Designing a minibinder for an actinomycete protein

The target is a putative restriction endonuclease domain-containing protein from Actinomycetes.

Target sequence, possibly one domain of the protein: MTPSTAAHAQMTLTDFETLARRAPETVTLEFVNGKLGVKPLPDQRHGAIVMWLLRQCMQQRPELALYPEQGLKVESYRTGRARADGALAPYDHYAAQEGEWADPAGTLMVVEVTSFDPDADQRDRDEKRAAYAQADIPVYLLVDRDQDMLTVHSDPQDGMYRQTVSYAYGEAVTLPAPVRITLDTEKLKDYAN

Starting binder sequence: GEEELKEIEEFEKLLKKVRKKLKKNLEKTPGISEEEIEDILEEYDDFMKEPLDYAYEALRKRQ

The two are predicted to dock like this:
Amino acid sequence: MTPSTAAHAQMTLTDFETLARRAPETVTLEFVNGKLGVKPLPDQRHGAIVMWLLRQCMQQRPELALYPEQGLKVESYRTGRARADGALAPYDHYAAQEGEWADPAGTLMVVEVTSFDPDADQRDRDEKRAAYAQADIPVYLLVDRDQDMLTVHSDPQDGMYRQTVSYAYGEAVTLPAPVRITLDTEKLKDYAN
Amino acid sequence: GEEELKEIEEFEKLLKKVRKKLKKNLEKTPGISEEEIEDILEEYDDFMKEPLDYAYEALRKRQ
Repeated sequence: MTPSTAAHAQMTLTDFETLARRAPETVTLEFVNGKLGVKPLPDQRHGAIVMWLLRQCMQQRPELALYPEQGLKVESYRTGRARADGALAPYDHYAAQEGEWADPAGTLMVVEVTSFDPDADQRDRDEKRAAYAQADIPVYLLVDRDQDMLTVHSDPQDGMYRQTVSYAYGEAVTLPAPVRITLDTEKLKDYAN
Repeated sequence: GEEELKEIEEFEKLLKKVRKKLKKNLEKTPGISEEEIEDILEEYDDFMKEPLDYAYEALRKRQ
């Protein structure tokens, strides 16, 4: 797995974090695989999906919290910066940490909810998935609004999730240990096109 | 308004400063070709084009 271009980051982490802090409110920045990226703005249904997930997680595991818009240090050497649509961790887990970008240890699951972005690139999605696996985050949930599917990635080993299970909207979704939540996804059909 | 425009312009200035640092650091890196440097800089420039255009356009429409 050798990079096809130079192995150097586009900028230092210090410069990235300064850019991210000073970006206009409409611009959310990430830094994955040494590249600056821009997250699309969420629409109303994107927010509804995150709230739906938050409610189910907290009802079943009230000792946990789903933190929306959570910045995380990712990748093997923690040189990446990803802003997850949701991060599931113990209540108050991130409060002891300083800054906008938390250490991923103790995070049980990260969630990404797709946006309808005509410039979306599957390579960016693949790289973000790898960054989460390299951070040893046990579960990665993708809510794929383009296909009306959920994909659960788990068992991170050597920078890759070794288990992948996909579900259509309406199917019950089992989020494995350490999450141990079963999602009722029928409601997601209300947010589909 | 005028304050949001200044924020976007200051962000653009910061992007340009970071670009200069990036180019300088790439030029000092052993084993990197000029073509690889140009590819990395082009990718950097491309990431910000549409969101900045959107931010400016949103501001223009509010006038």

Every structure and binding effect described here is inferred by computation, and none has been measured.

1. Does predicted binding rise when the binder receives Ile8Glu, Phe47Met and Ala55Asp together? No, it falls, and the starting design remains the template. Phe47, in the binder's second helix, rests against target Lys35 and Leu36, while Ile8 and Ala55 only graze target Pro24 and Thr26. The variant cannot be placed reliably, so its contacts are unknown. Losing the aromatic ring or putting charges at two nonpolar positions could be costly, but the effects cannot be separated.

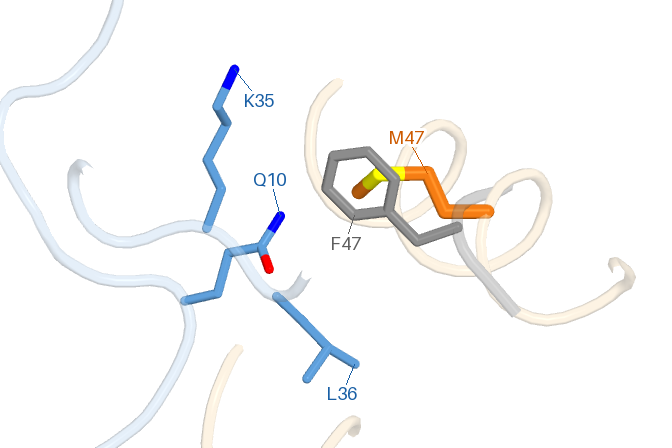
Phe47Met, overlaid on the template's pose near target Gln10, Lys35 and Leu36, with the old side chain gray, the new one orange and target residues blue. Each close-up shows one of several predicted models, with close polar atoms joined by dashes; some don't hold up in repeat predictions, and the text doesn't count them.

2. How do Phe11Asn, Met48Lys and Pro51Ala affect the binder's recognition of the target? Predicted recognition suffers, and the template stays. Phe11, in the first helix, nestles among target Leu19, Ala23, Pro24 and Leu29. In the second helix, Met48 meets target Leu29 and Leu36, and Pro51 meets target Val38. No dependable pose emerges for the variant. Polar or charged side chains probably suit this greasy surface poorly, though no single substitution can be blamed.

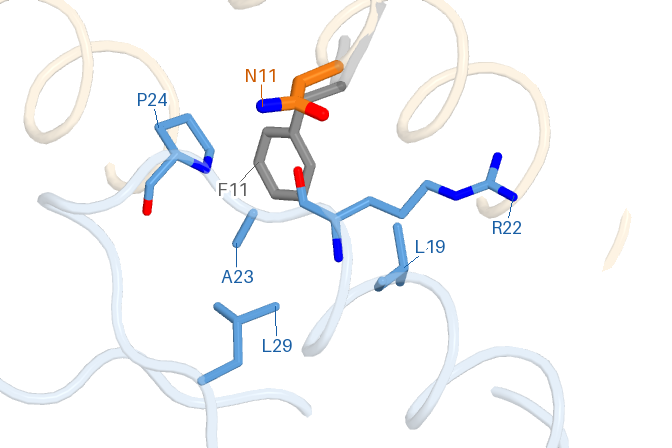
Phe11Asn, overlaid on the template's pose beside target Leu19, Arg22, Ala23, Pro24 and Leu29.

3. Suppose we introduce Thr29Ala alone: what happens to binding? It is predicted to decrease, so the substitution is set aside. The binder's Thr29 lies in the loop between its helices and just brushes target His8. With alanine there, the binder's position becomes uncertain. So faint a contact does not explain the loss.

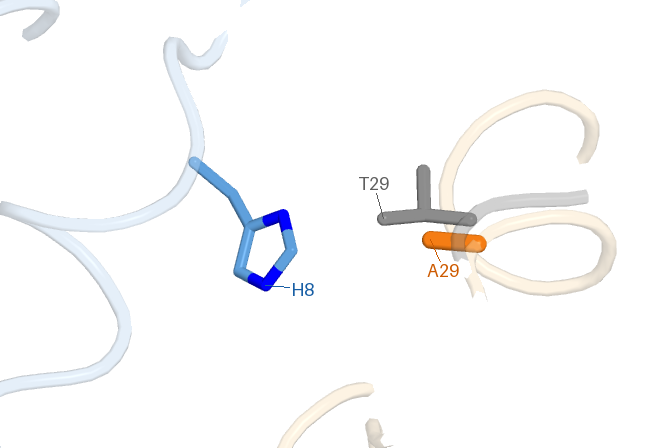
Thr29Ala, with target His8.

4. Does modelled binding rise after Lys21Arg, Thr29Ala and Glu50Lys? Yes, it rises, and all three enter the template. In the second helix, Glu50 puts a negative charge close to target Asp119, whereas Lys50 forms a salt bridge with it. In the first helix, Arg21 keeps the lysine's salt bridge to target Asp15 and also lies against that residue. Ala29 has no lasting contact. Elsewhere, binder Glu7 reaches target Pro24, binder Tyr54 gains contact with target Pro40 and a hydrogen bond to Asp117, and binder Met48 leaves target Leu36. Relief of charge repulsion is a plausible cause, but the gain belongs to the group.

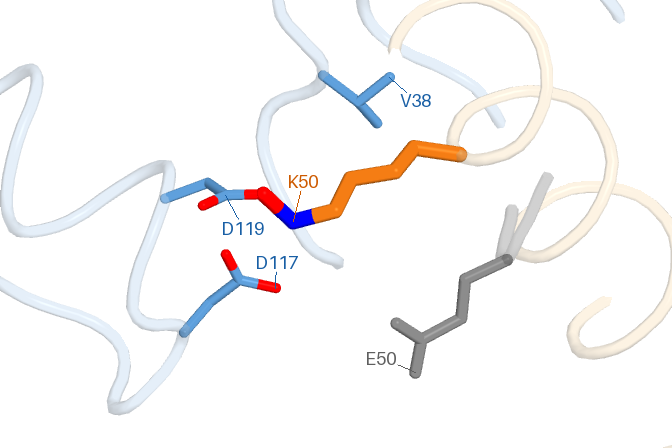
Glu50Lys, with target Val38, Asp117 and Asp119.

5. What does Ile40Phe do to recognition? In the prediction it suffers greatly, and the template keeps isoleucine. Ile40, in the second helix, sits against target His8, and the variant has no trustworthy pose. Both side chains are hydrophobic, so the trouble may be shape: a broad, rigid ring might not fit where isoleucine does.

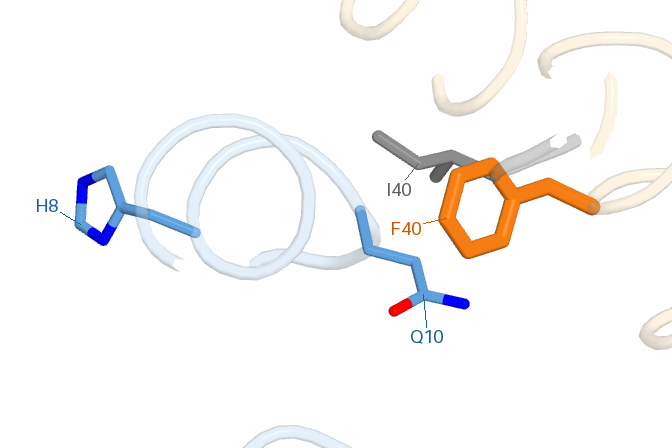
Ile40Phe, with target His8 and Gln10.

6. If we make Glu43Phe, what happens to binding? Computed binding decreases sharply, and the template is unchanged. Glu43, also in the second helix, forms a salt bridge with Lys35 on a target strand. The variant cannot be positioned with any assurance. Phenylalanine has no charge to offer the lysine, which suggests that the pairing matters, although the added bulk could also hurt.

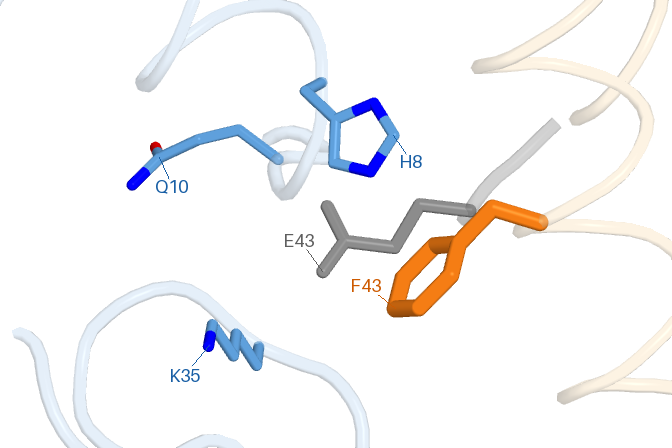
Glu43Phe, with target His8, Gln10 and Lys35.

7. Is binding expected to rise after Tyr54Asp? No, it falls steeply, and tyrosine stays. Late in the second helix, Tyr54 covers target Val38 and Pro40 and hydrogen-bonds to target Asp117. The variant's binding mode is unresolved. Aspartate offers little nonpolar surface and would bring negative charge toward an acidic loop, and either could account for the drop.

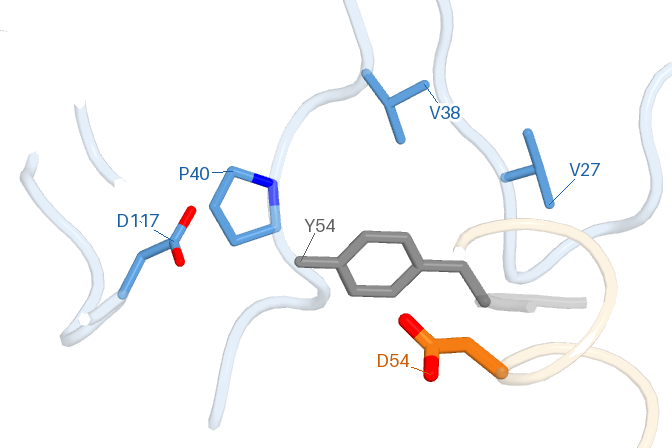
Tyr54Asp, with target Val27, Val38, Pro40 and Asp117.

8. How does Tyr54Ile affect recognition? Modelled recognition looks essentially the same, so the template stands. Isoleucine keeps the contact with target Val38 but gives up Pro40 and the hydrogen bond to Asp117. Meanwhile, binder Ile8 and Ala55 settle against target Pro24, and binder Met48 regains target Leu36. The hydrogen bond thus appears dispensable, perhaps because nonpolar contacts make up for it.

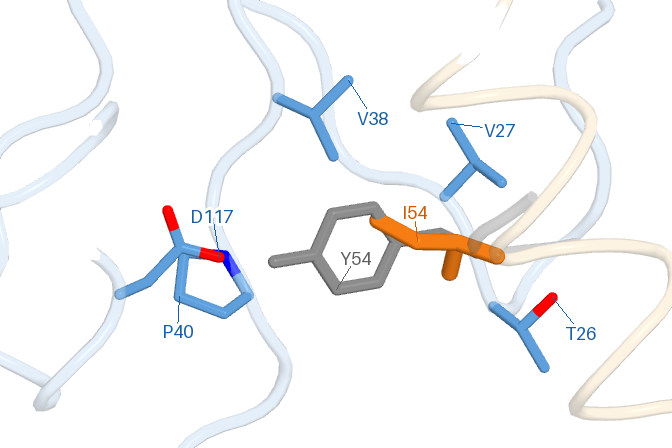
Tyr54Ile, with target Thr26, Val27, Val38, Pro40 and Asp117.

9. Suppose we try Pro51Ala by itself: what happens to binding? Predicted binding increases greatly, and this variant becomes the template. Pro51 presses against target Leu29 and Val38, while Ala51 only skims target Val27 and Val38. Binder Tyr44 shifts from target Gln10 to Met11 and Leu36, binder Leu26 gains target Ala9, and binder Phe11 loses target Leu19 and Leu29. Alanine's own contacts do not explain the gain. Proline lacks the backbone NH that a helix uses for hydrogen bonding, so replacing it may let the second helix sit better. The loss in variant 2 therefore probably owes more to the other substitutions, though the template differs.

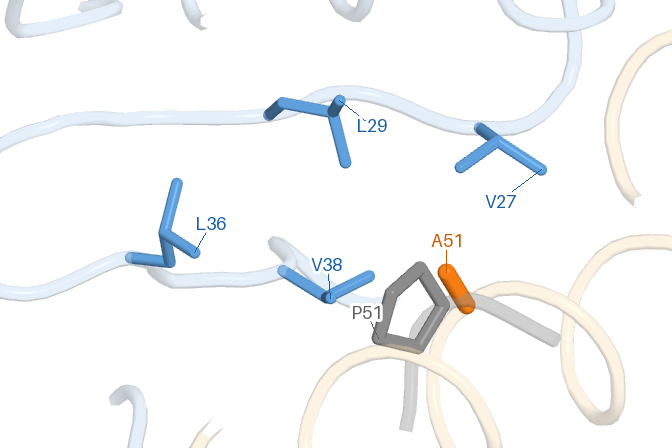
Pro51Ala, with target Val27, Leu29, Leu36 and Val38.

10. Does computed binding rise with Glu7Ile, Ile8Leu and Tyr44Trp? No, it falls a long way, and none is kept. Near the start of the first helix, Glu7 lies against target Pro24 and Ile8 grazes it. In the second helix, Tyr44 contacts target Met11 and Leu36. The variant yields no credible pose. Tryptophan may be too large for the tyrosine's space, but the other two substitutions could be responsible as well.

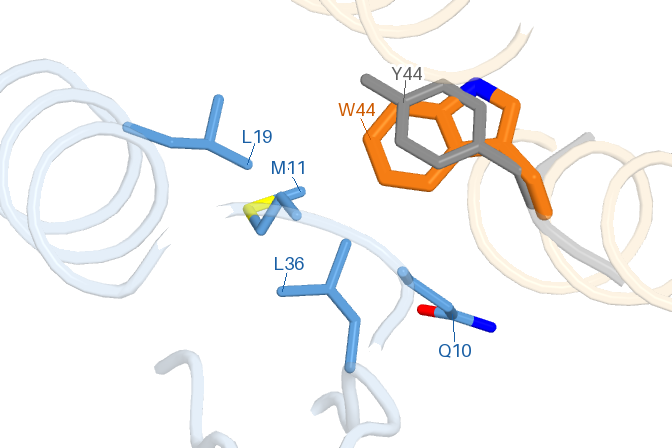
Tyr44Trp, with target Gln10, Met11, Leu19 and Leu36.

11. What is the effect of Tyr44Arg on recognition? It is predicted to suffer badly, and the template retains Tyr44. Where tyrosine rests on target Met11 and Leu36, arginine makes only glancing contact with target Gln10, Met11 and Leu19. Binder Leu26 also loses target Ala9. New contacts from binder Phe11 to target Val27 and Leu29, and from binder Leu22 to target Gln10, do not compensate. A flexible, charged side chain is probably a poor match for this largely nonpolar patch.

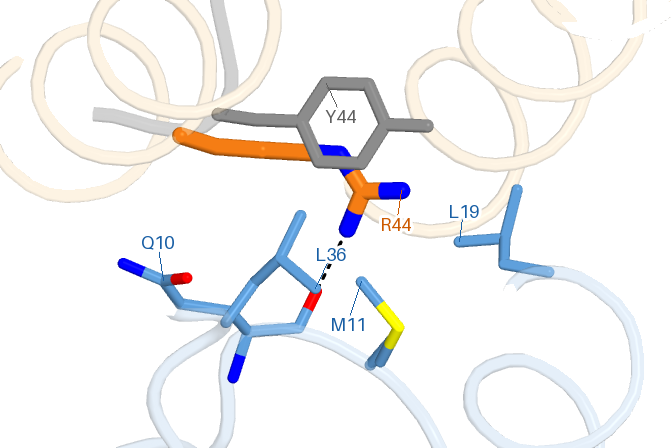
Tyr44Arg, with target Gln10, Met11, Leu19 and Leu36.

12. If we combine Leu14Glu, Lys50Leu and Tyr54Arg, what happens to binding? In the model it stays about level, and the template holds. In the first helix, Glu14 keeps the leucine's contacts with target Thr18 and Leu19 but loses Arg22. Leu50 still meets target Val38, without the lysine's salt bridges to Asp117 and Asp119. Arg54 trades the tyrosine's contacts with target Val38, Lys39, Pro40 and Asp117 for contact with Val27 and a hydrogen bond to the Lys39 backbone. Binder Phe11 gains target Arg22, Val27 and Leu29. Gains and losses may be cancelling.

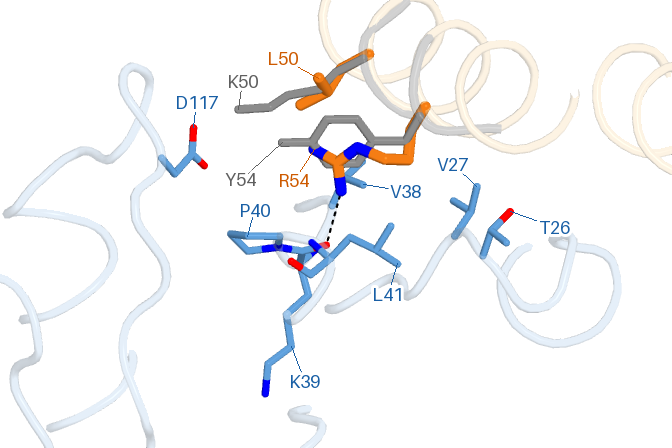
Tyr54Arg and Lys50Leu, with target Thr26, Val27, Val38, Lys39, Pro40, Leu41 and Asp117.

13. Does predicted binding rise after Lys50Leu alone? No, it stays roughly flat, and the template keeps lysine. Leucine preserves the contact with target Val38 and loses the salt bridges to target Asp117 and Asp119. Those bridges seem to add little over a hydrophobic side chain, perhaps because pairing charges means stripping water from them. If position 50 contributes to the gain in variant 4, removing the glutamate may be what counts.

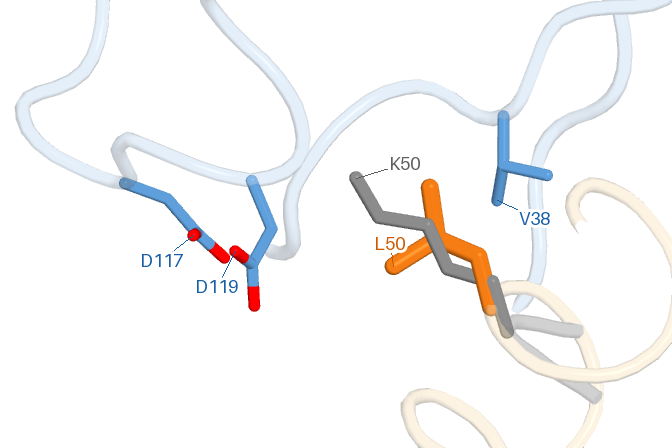
Lys50Leu, with target Val38, Asp117 and Asp119.

14. How do Glu7Leu, Ala51Met and Arg62His affect recognition? Computed recognition suffers severely, and all three are dropped. Leu7 lacks the glutamate's contact with target Pro24, and His62, near the binder's end, lacks the arginine's faint touch on target Thr26. Met51 reaches well beyond alanine, engaging target Val27, Leu29, Leu36 and Val38. Binder Phe11, Leu22 and Glu43 gain contacts, but binder Leu26, Lys50 and Tyr54 lose theirs with target Ala9, Val38 and Lys39, respectively. Methionine may wedge the helix out of place, although its effect is not isolated. Added hydrophobic contact clearly does not guarantee a better prediction.

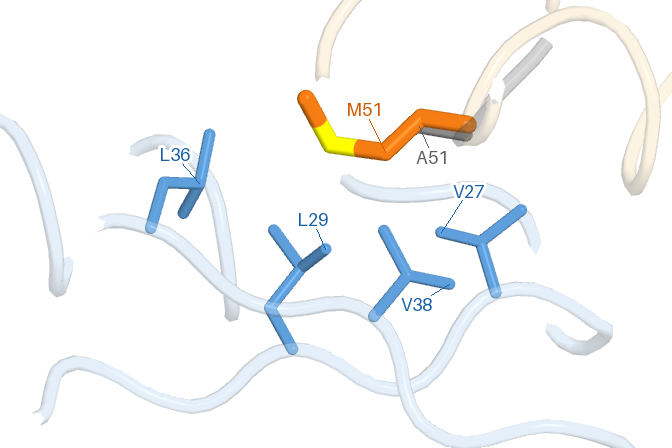
Ala51Met, with target Val27, Leu29, Leu36 and Val38.

15. Suppose we introduce Phe47Gln: what happens to binding? It is predicted to increase, and the substitution joins the template. Phe47 lies against target Leu29, Leu36, Gly37 and Val38. Glutamine keeps the contacts with Leu36 and Gly37 and forms hydrogen bonds to the Val38 backbone and to Asp119. Binder Phe11 gains target Val27 and Leu29, and binder Leu22 gains target Gln10, while binder Leu26 and Tyr54 lose target Ala9 and Lys39. The amide probably helps by satisfying polar groups along the target strand, which neither phenylalanine nor the methionine of variant 1 does well.

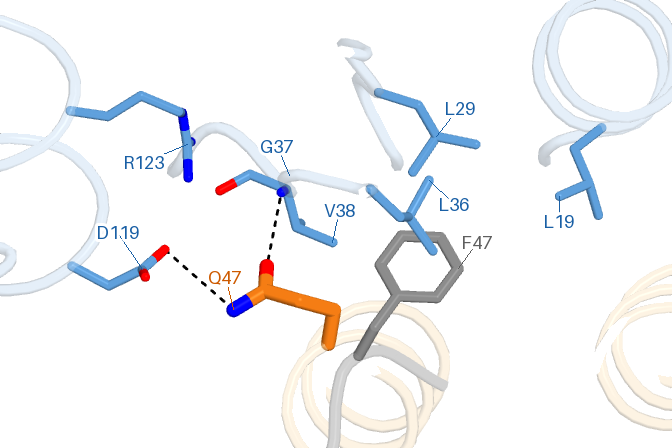
Phe47Gln, with target Leu19, Leu29, Leu36, Gly37, Val38, Asp119 and Arg123.

The best design carries Lys21Arg, Thr29Ala, Phe47Gln, Glu50Lys and Pro51Ala. It is predicted to bind far better than the starting design, and its interface is modelled with confidence.

Final binder sequence: GEEELKEIEEFEKLLKKVRKRLKKNLEKAPGISEEEIEDILEEYDDQMKKALDYAYEALRKRQ

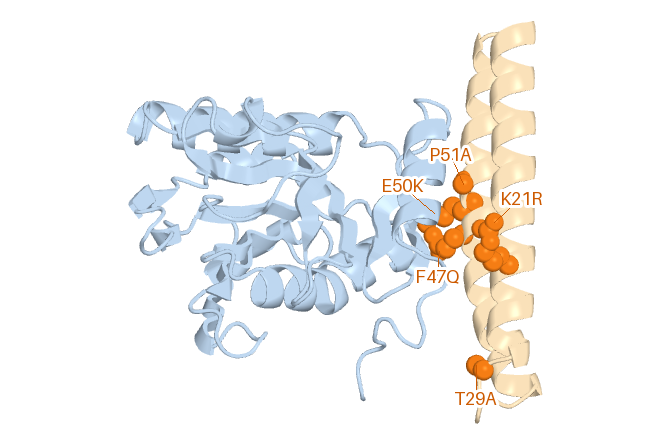
The whole final complex, with the target pale blue, the binder pale orange and the side chains that differ from the start as orange spheres.

So what does this target want from a binder? The predictions favor a first helix that lays nonpolar side chains, Phe11, Leu14, Leu15 and Val18, around target Leu19, with Phe11 extending to target Ala23, Pro24, Val27 and Leu29. Beside them, a positive residue at binder position 21 pairs with target Asp15. These preferences rest mainly on modelled contacts, since none is tested alone.

On the second helix, the predictions favor tyrosine at 44 against target Met11 and Leu36, glutamine at 47 to hydrogen-bond with the target's Val38 backbone and Asp119, and small, helix-friendly alanine at 51. Position 50 accepts lysine or leucine against target Val38. Position 54 accepts tyrosine or isoleucine, and arginine in the one combination tried.

The predictions disfavor phenylalanine in place of Ile40 or Glu43, arginine at 44, proline at 51 and aspartate at 54. Less certainly, they also argue against bulk at 51 and against glutamate at 50, where the binder faces the target's acidic Asp117 and Asp119.